The target is a ClpX-type ZB domain-containing protein from Streptosporangiaceae, and the sequence used here may be just one domain of it. Its site combines a cysteine-bearing loop, a helix with both hydrophobic and acidic side chains, and a long loop leading into a further helix.

Target sequence: MPDWKDKLRCSFCHKKSSDVSKLIAGPGVHICDQCVTLCNDILEGEKLATSTEPRLPAWETMSEDQILDHLPKIAAVQAQIDDNLRDWVTALRERNVSWERIGASLNVTRQSAWERFKE

The starting design is a 68-residue minibinder with three helices: SESALQQLLERFRRELEEARAAGKIEDKSYRFFSRSLGRLEGMAKSSDSPTLYEMALRIYNLFRSVIA

The predicted pose of the binder on its target:
């Protein structure tokens, strides 16, 4: 891959690594400094409201076309997580850990693990 | 067509300024929501994601609760 940093995105707002000051890593996901600030805004705002409202799913306020527009963005986050899992599996294979052991760890068969992660 | 995030932020801005003009929101709360909304508006210029929309909706609903 060229510069891997150019391919990383915030898993929350989807901004590129180059467009934010900091990305903080999680398991196959990242959060940027701007999204951390928004999370703090939510926590602080809950103190102002003094009540907890039930959350409605985000799609309850969207048209069908707006929901459809979000599908590829969700799929992009799924792909990022899958790539990270694949990197960990590759590291195990470089140490000659068997597909049977990898499959057991993921609670799938040897064949299922090999088929999912073969290069 | 205009994204759900853009529509939400335009609605949020309109209602926030209306609440201020009507005296329905304290200065402290207005400054908080105005700052947070400005951040959302800036972020929305170059990104649109389901999670960003959800966070914007959460902040909007908190605003609605404060002025209720």
């Amino acid at each position: 891959m060229p510069d891997w940093k150019d391919k990383l995105r915030c898993s929350f707002c989807h901004k590129k690594s180059s467009d934010v000051s900091k990305l903080i890593a999680g398991p196959g996901v990242h959060i940027c400094d701007q999204c951390v600030t928004l999370c703090n805004d939510i926590l602080e705002g809950e103190k102002l409201a003094t009540s907890t409202e039930p959350r409605l799913p985000a799609w309850e306020t969207m048209s069908e076309d707006q929901i459809l527009d979000h599908l590829p963005k969700i799929a992009a986050v799924q792909a990022q997580i899958d790539d990270n899992l694949r990197d960990w599996v590759t590291a195990l294979r470089e140490r000659n850990v068997s597909w049977e052991r990898i499959g057991a760890s993921l609670n799938v068969t040897r064949q299922s693990a090999w088929e999912r992660f073969k290069e | 067509s205009e994204s759900a995030l853009q529509q939400l932020l335009e609605r949020f801005r309109r209602e926030l300024e209306e609440a201020r003009a009507a005296g329905k929101i304290e200065d402290k709360s207005y400054r908080f929501f105005s700052r947070s909304l400005g951040r959302l508006e800036g972020m929305a210029k170059s990104s649109d994601s389901p999670t960003l929309y959800e966070m914007a909706l959460r902040i909007y609903n908190l605003f609605r609760s404060v002025i209720a």

Every structure here is predicted, and every verdict on binding comes from scoring those modelled interfaces rather than from measurement.

At the start, binder helices 2 and 3 lie against the target helix carrying L38, D41 and I42. The loop between them meets target F12 through K15, while binder helix 1 touches target M62 and Q66. Each step edits the incumbent, the best design so far.

## Step 1: positions 7, 54, 58 and 66

Q7->R/E54->P/R58->N/V66->L gives a poorer predicted binder, so the starting design stays. Binder N58 still touches target I42 but lacks the arginine's salt bridge to target E46, and binder L66 only grazes target L48, where valine packed. Proline at binder position 54 also removes a backbone hydrogen-bond donor from helix 3. Any of these could contribute.

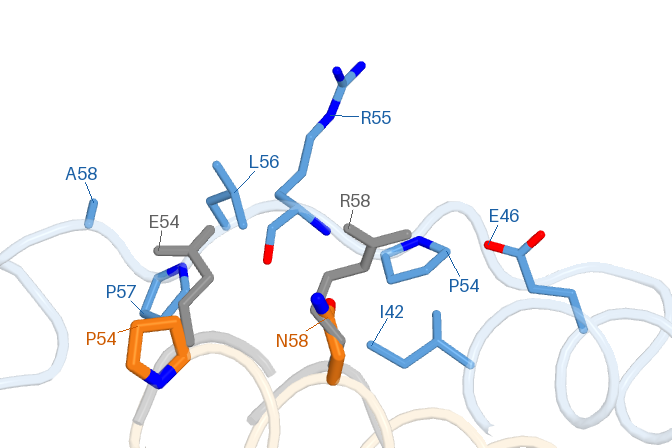
R58->N and E54->P near target I42, E46, R55 and A58, with old side chains gray, new ones orange and target residues blue. Each close-up shows one of several predicted models, with close polar atoms joined by dashes; some don't hold up in repeat predictions, and the text doesn't count them.

## Step 2: positions 40, 48, 52 and 62

L40->F/D48->E/L52->M/L62->I is level with the incumbent by the score and is not kept. The chemistry changes little: binder F40 still covers target L38, and binder E48 retains the salt bridge to target K73. Backbone hydrogen bonds to target F12 and K73 disappear, and binder I62 trades target I42 for A49, without evident net cost.

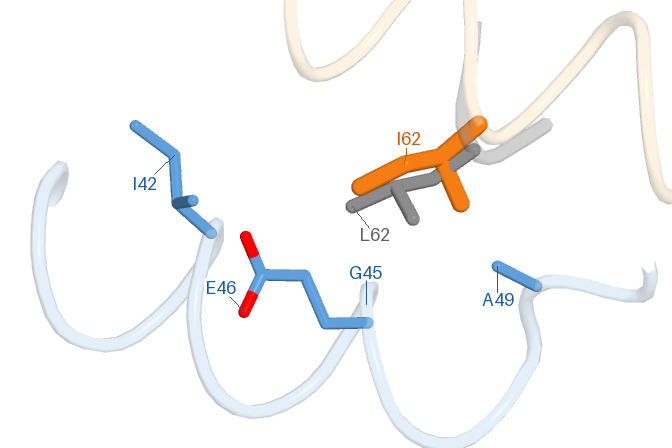
L62->I beside target I42, G45, E46 and A49.

## Step 3: positions 46, 50 and 59

The calculation disfavors S46->A/P50->E/I59->S, and the incumbent stands. Binder A46 cannot make serine's hydrogen bond to target K15, and the small, polar S59 loses hold of target I42. Binder E50 keeps the proline's neighbors and adds a hydrogen bond to target H70. Lost hydrophobic packing may outweigh that gain, as may the loss of a rigid proline at the start of helix 3.

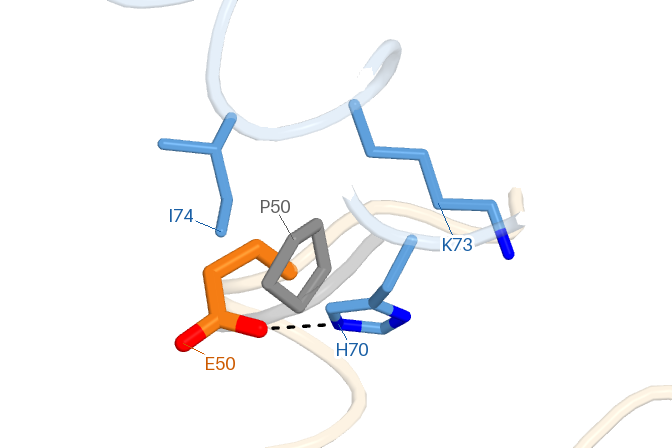
P50->E with target H70, K73 and I74.

## Step 4: positions 48, 61 and 65

With D48->N/N61->L/S65->K, predicted binding is about unchanged, and the edits are dropped. Neutral binder N48 gives up the salt bridge and backbone hydrogen bond to target K73, while binder K65 reaches target A49 and pairs with target E53. The loss and gain may cancel. Binder L61 finds no lasting partner.

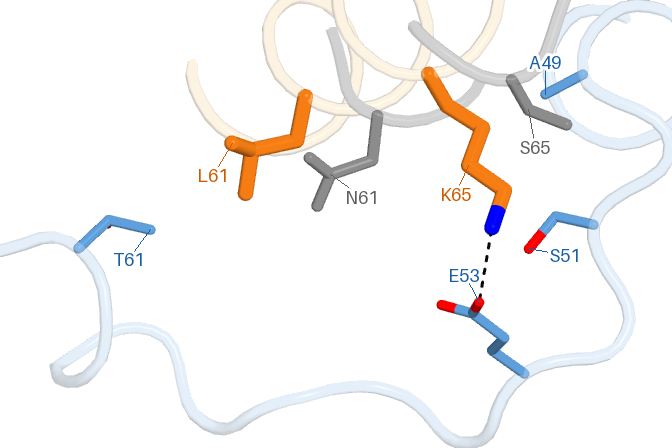
S65->K and N61->L with target A49, S51, E53 and T61.

## Step 5: positions 32, 58 and 62

F32->H/R58->Q/L62->D is neither favored nor disfavored, leaving the incumbent in place. Binder H32 preserves the ring packing and adds a hydrogen bond to the backbone of target D41. Binder Q58 loses the salt bridge to target E46 but also removes a positive charge from beside target R55, plausibly an even trade. Binder D62 lets go of target I42.

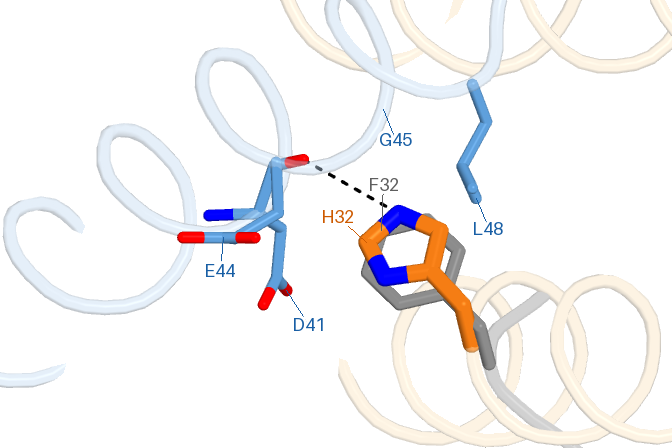
F32->H against target D41, E44, G45 and L48.

## Step 6: positions 32, 50 and 58

F32->W/P50->D/R58->K is inferior by the score and is discarded. Binder W32 and D50 touch the same target residues as their predecessors, so the larger ring gains no new partner. Binder K58 loses the bridge to target E46 yet keeps a like charge near target R55. That looks like a poor exchange, although removing the proline could matter too.

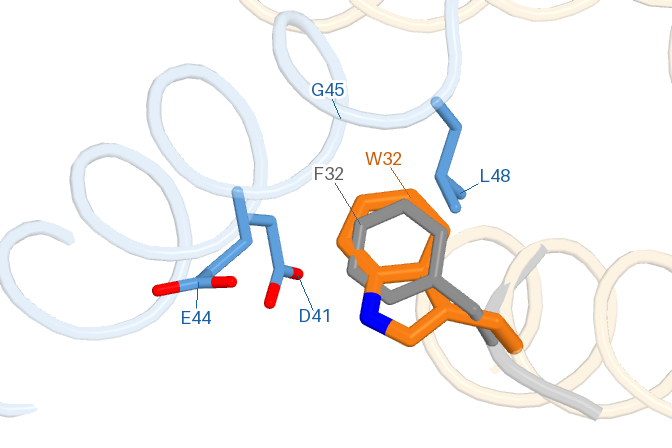
F32->W against target D41, E44, G45 and L48.

## Step 7: positions 2, 32, 62 and 65

E2->M/F32->H/L62->D/S65->R roughly ties with the incumbent and is not carried forward. Binder H32 again bonds to the backbone of target D41. Binder R65 extends over target A49, S51 and R55, bringing like charges together, while binder D62 forms a salt bridge with that same target arginine. Lost packing on target I42 and a lost hydrogen bond to target K73 may offset the additions.

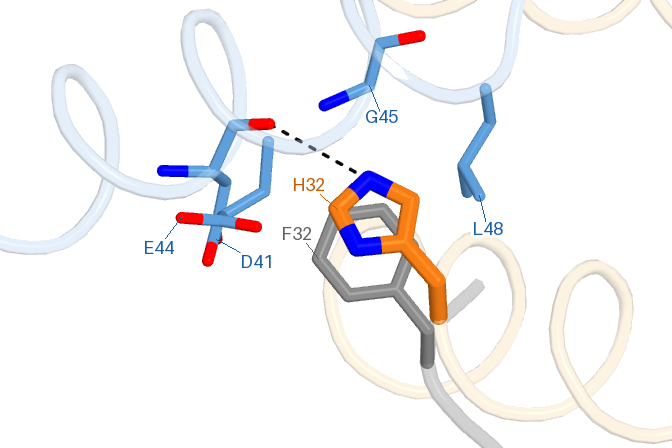
F32->H beside target D41, E44, G45 and L48.

## Step 8: positions 3, 32, 59 and 62

S3->L/F32->V/I59->V/L62->G makes a poorer predicted binder and is set aside. Binder V32 no longer reaches target D41 or G45, and binder G62 loses all of leucine's packing, though binder V59 still meets target I42. A new salt bridge joins binder R35 to target E44, but the smaller side chains probably leave the target helix too thinly covered. Glycine may also loosen binder helix 3.

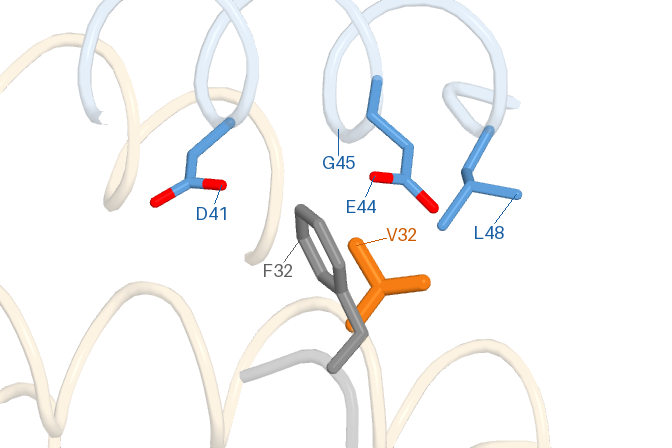
F32->V with target D41, E44, G45 and L48.

## Step 9: positions 51, 57, 62 and 66

T51->G/L57->F/L62->N/V66->A is favored by the calculation and becomes the incumbent. Where binder L57 only brushed target A58, phenylalanine spreads across target P57, A58 and T61. Binder N62 hydrogen-bonds to the backbone of target I42 while staying against G45 and E46. Binder A66 still reaches target L48, whereas binder G51 largely releases target F12. The ring and the amide are plausible sources of the gain, but neither is tested alone.

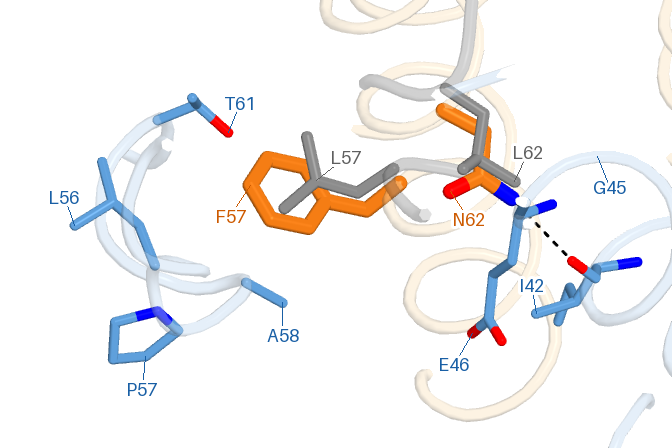
L62->N and L57->F with target I42, G45, E46, P57, A58 and T61.

## Step 10: positions 32, 34, 46 and 66

The score hardly moves for F32->H/S34->A/S46->T/A66->V, so the step 9 design remains. Binder H32 bonds to the backbone of target D41 and G45, binder T46 bonds to target K15, and binder V66 adds contact with target A49. Binder position 34 stays off the interface. The contacts do not explain why these additions bring no benefit.

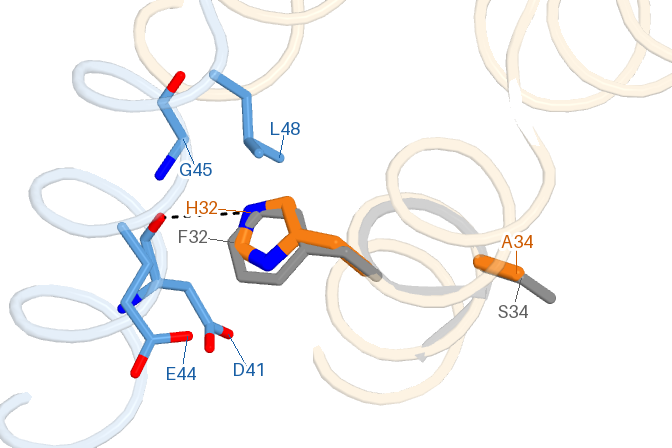
F32->H and S34->A, shown with target D41, E44, G45 and L48.

## Step 11: positions 36, 61 and 65

S36->A/N61->Q/S65->R yields a better predicted binder, and all three edits are kept. Binder S65 merely rested on target A49; arginine lies along the long loop, and the residue makes hydrogen bonds to the backbone of target T50, S51 and E53, despite the nearby charge of target R55. Binder A36 loses a hydrogen bond to target D41 but stays against it, and binder Q61 only skims the loop.

The new backbone bonds may explain the gain. The same arginine lacked them in the tie at step 7, so its value seems to depend on its surroundings.

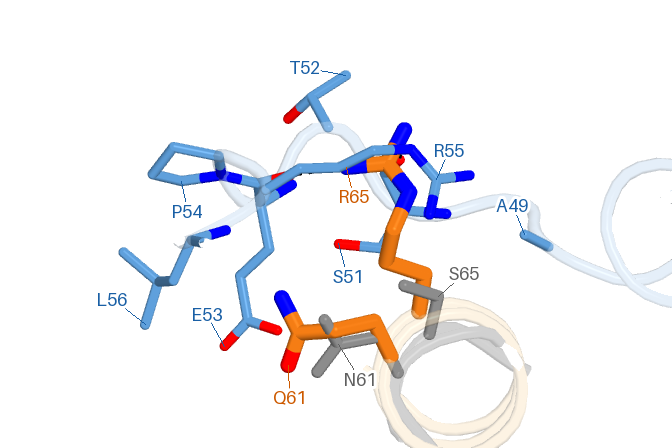
S65->R and N61->Q along target A49, S51, E53, R55 and L56.

## Step 12: positions 32, 54, 55 and 58

F32->H/E54->M/M55->L/R58->Q is superior by the score and takes over as incumbent. Binder H32 adds its bond to the backbone of target D41. Binder L55 keeps target F12, C35 and L38 but leaves I42, which binder Q58 touches just as the arginine did. Binder M54 remains peripheral. Elsewhere, binder Q61 settles against target R55, while a hydrogen bond to target K15 and the salt bridge to target K73 go.

Because binder H32 and Q58 also appeared in the tie at step 5, the gain cannot simply be assigned to them.

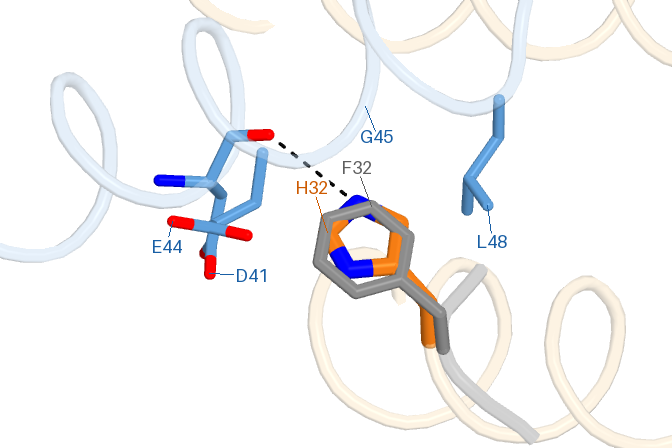
F32->H among target D41, E44, G45 and L48.

## Step 13: positions 2, 8 and 61

E2->D/L8->V/Q61->E is a comparable predicted binder and is not adopted. Binder D2 keeps the hydrogen bond to target Q66, understandably for a bond made by its backbone, and binder V8 lies off the interface. Binder E61 loses glutamine's packing on target R55 and L56 and its bond to the L56 backbone, suggesting that these contacts are dispensable.

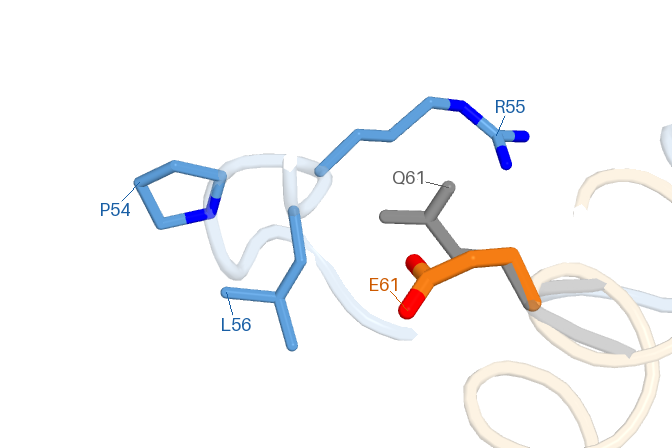
Q61->E near target P54, R55 and L56.

## Step 14: positions 28, 50, 51 and 66

The calculation strongly disfavors K28->E/P50->V/G51->A/A66->Q, and the incumbent holds. Binder V50 and Q66 retain their predecessors' partners, binder A51 packs against target F12, and binder E28 loses only a glancing touch on target L48. Contacts elsewhere shift both ways, leaving so large a drop unexplained. One possibility is that proline followed by glycine shapes the entry to binder helix 3.

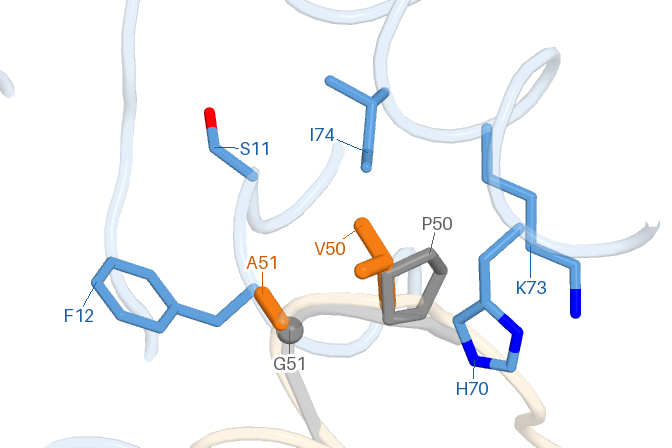
P50->V and G51->A with target F12, H70, K73 and I74.

## Step 15: positions 53, 57 and 66

Y53->W/F57->Q/A66->E scores as inferior and is dropped. Binder W53 preserves tyrosine's packing but, lacking the hydroxyl, loses the hydrogen bonds to target T61 and the A58 backbone. Binder Q57 scarcely meets the stretch from target L56 to A58 that phenylalanine covered, and binder E66 slips off target L48. Both exchanges put polar groups against nonpolar surface, which probably adds to the cost.

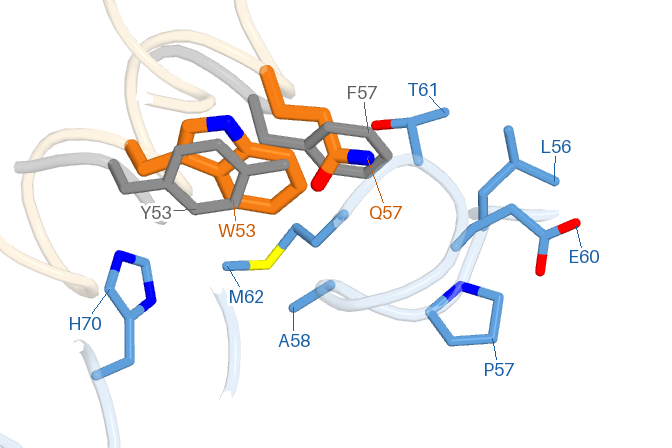
Y53->W and F57->Q with target L56, P57, A58, T61, M62 and H70.

## Step 16: positions 4, 11, 40 and 62

A4->I/R11->Y/L40->P/N62->L is a poorer predicted binder, so the incumbent stays. Binder L62 replaces asparagine's hydrogen bond to target I42 with packing. Binder P40 still touches target L38, but proline is likely to strain helix 2. In binder helix 1, I4 trades target M62 for D69 and Y11 gains packing on target T61, while the hydrogen bonds to target Q66 vanish. These effects cannot be separated.

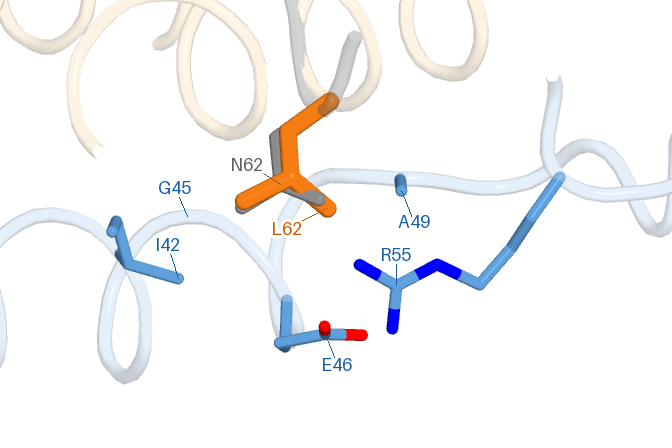
N62->L beside target I42, G45, E46, A49 and R55.

## The final design and what the target wants

The best design overall comes from step 12 and carries the edits of steps 9, 11 and 12. It is a far better predicted binder than the start, and its interface is modelled with confidence.

Final sequence: SESALQQLLERFRRELEEARAAGKIEDKSYRHFSRALGRLEGMAKSSDSPGLYMLAFQIYQNFRRAIA

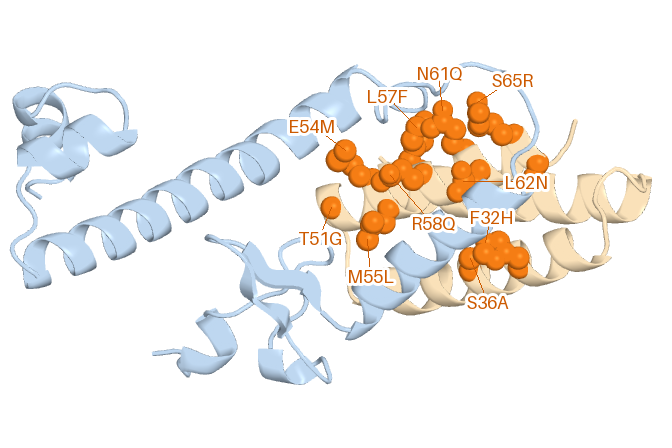
The whole final complex, with the target pale blue, the binder pale orange and side chains that differ from the start as orange spheres.

Since the edits always come in groups, preferences at single positions are inferences. Along the target helix, the predictions favor hydrophobic cover of L38 and I42, supplied by binder L40, M43, L55 and I59, with binder R39 pairing with target D41. Around that core they favor a ring at binder position 32, histidine or phenylalanine, and asparagine at 62 to bond with the target backbone. Neutral glutamine suffices at binder 58, and a small nonpolar residue at 66 suits target L48.

On the target's long loop, the calculation favors binder Y53 for both packing and hydrogen bonds, an aromatic ring at 57, and arginine at 65 where it can engage the backbone. Binder residues 47, 49 and 52 hold the backbone of target F12 and C13, while binder P50 rests against target H70, K73 and I74.

The predictions argue against replacing binder P50, shrinking I59, placing long side chains at 66, stripping positions 32 and 62 down to valine and glycine, or introducing proline within a helix. Every design carrying one of those changes is disfavored.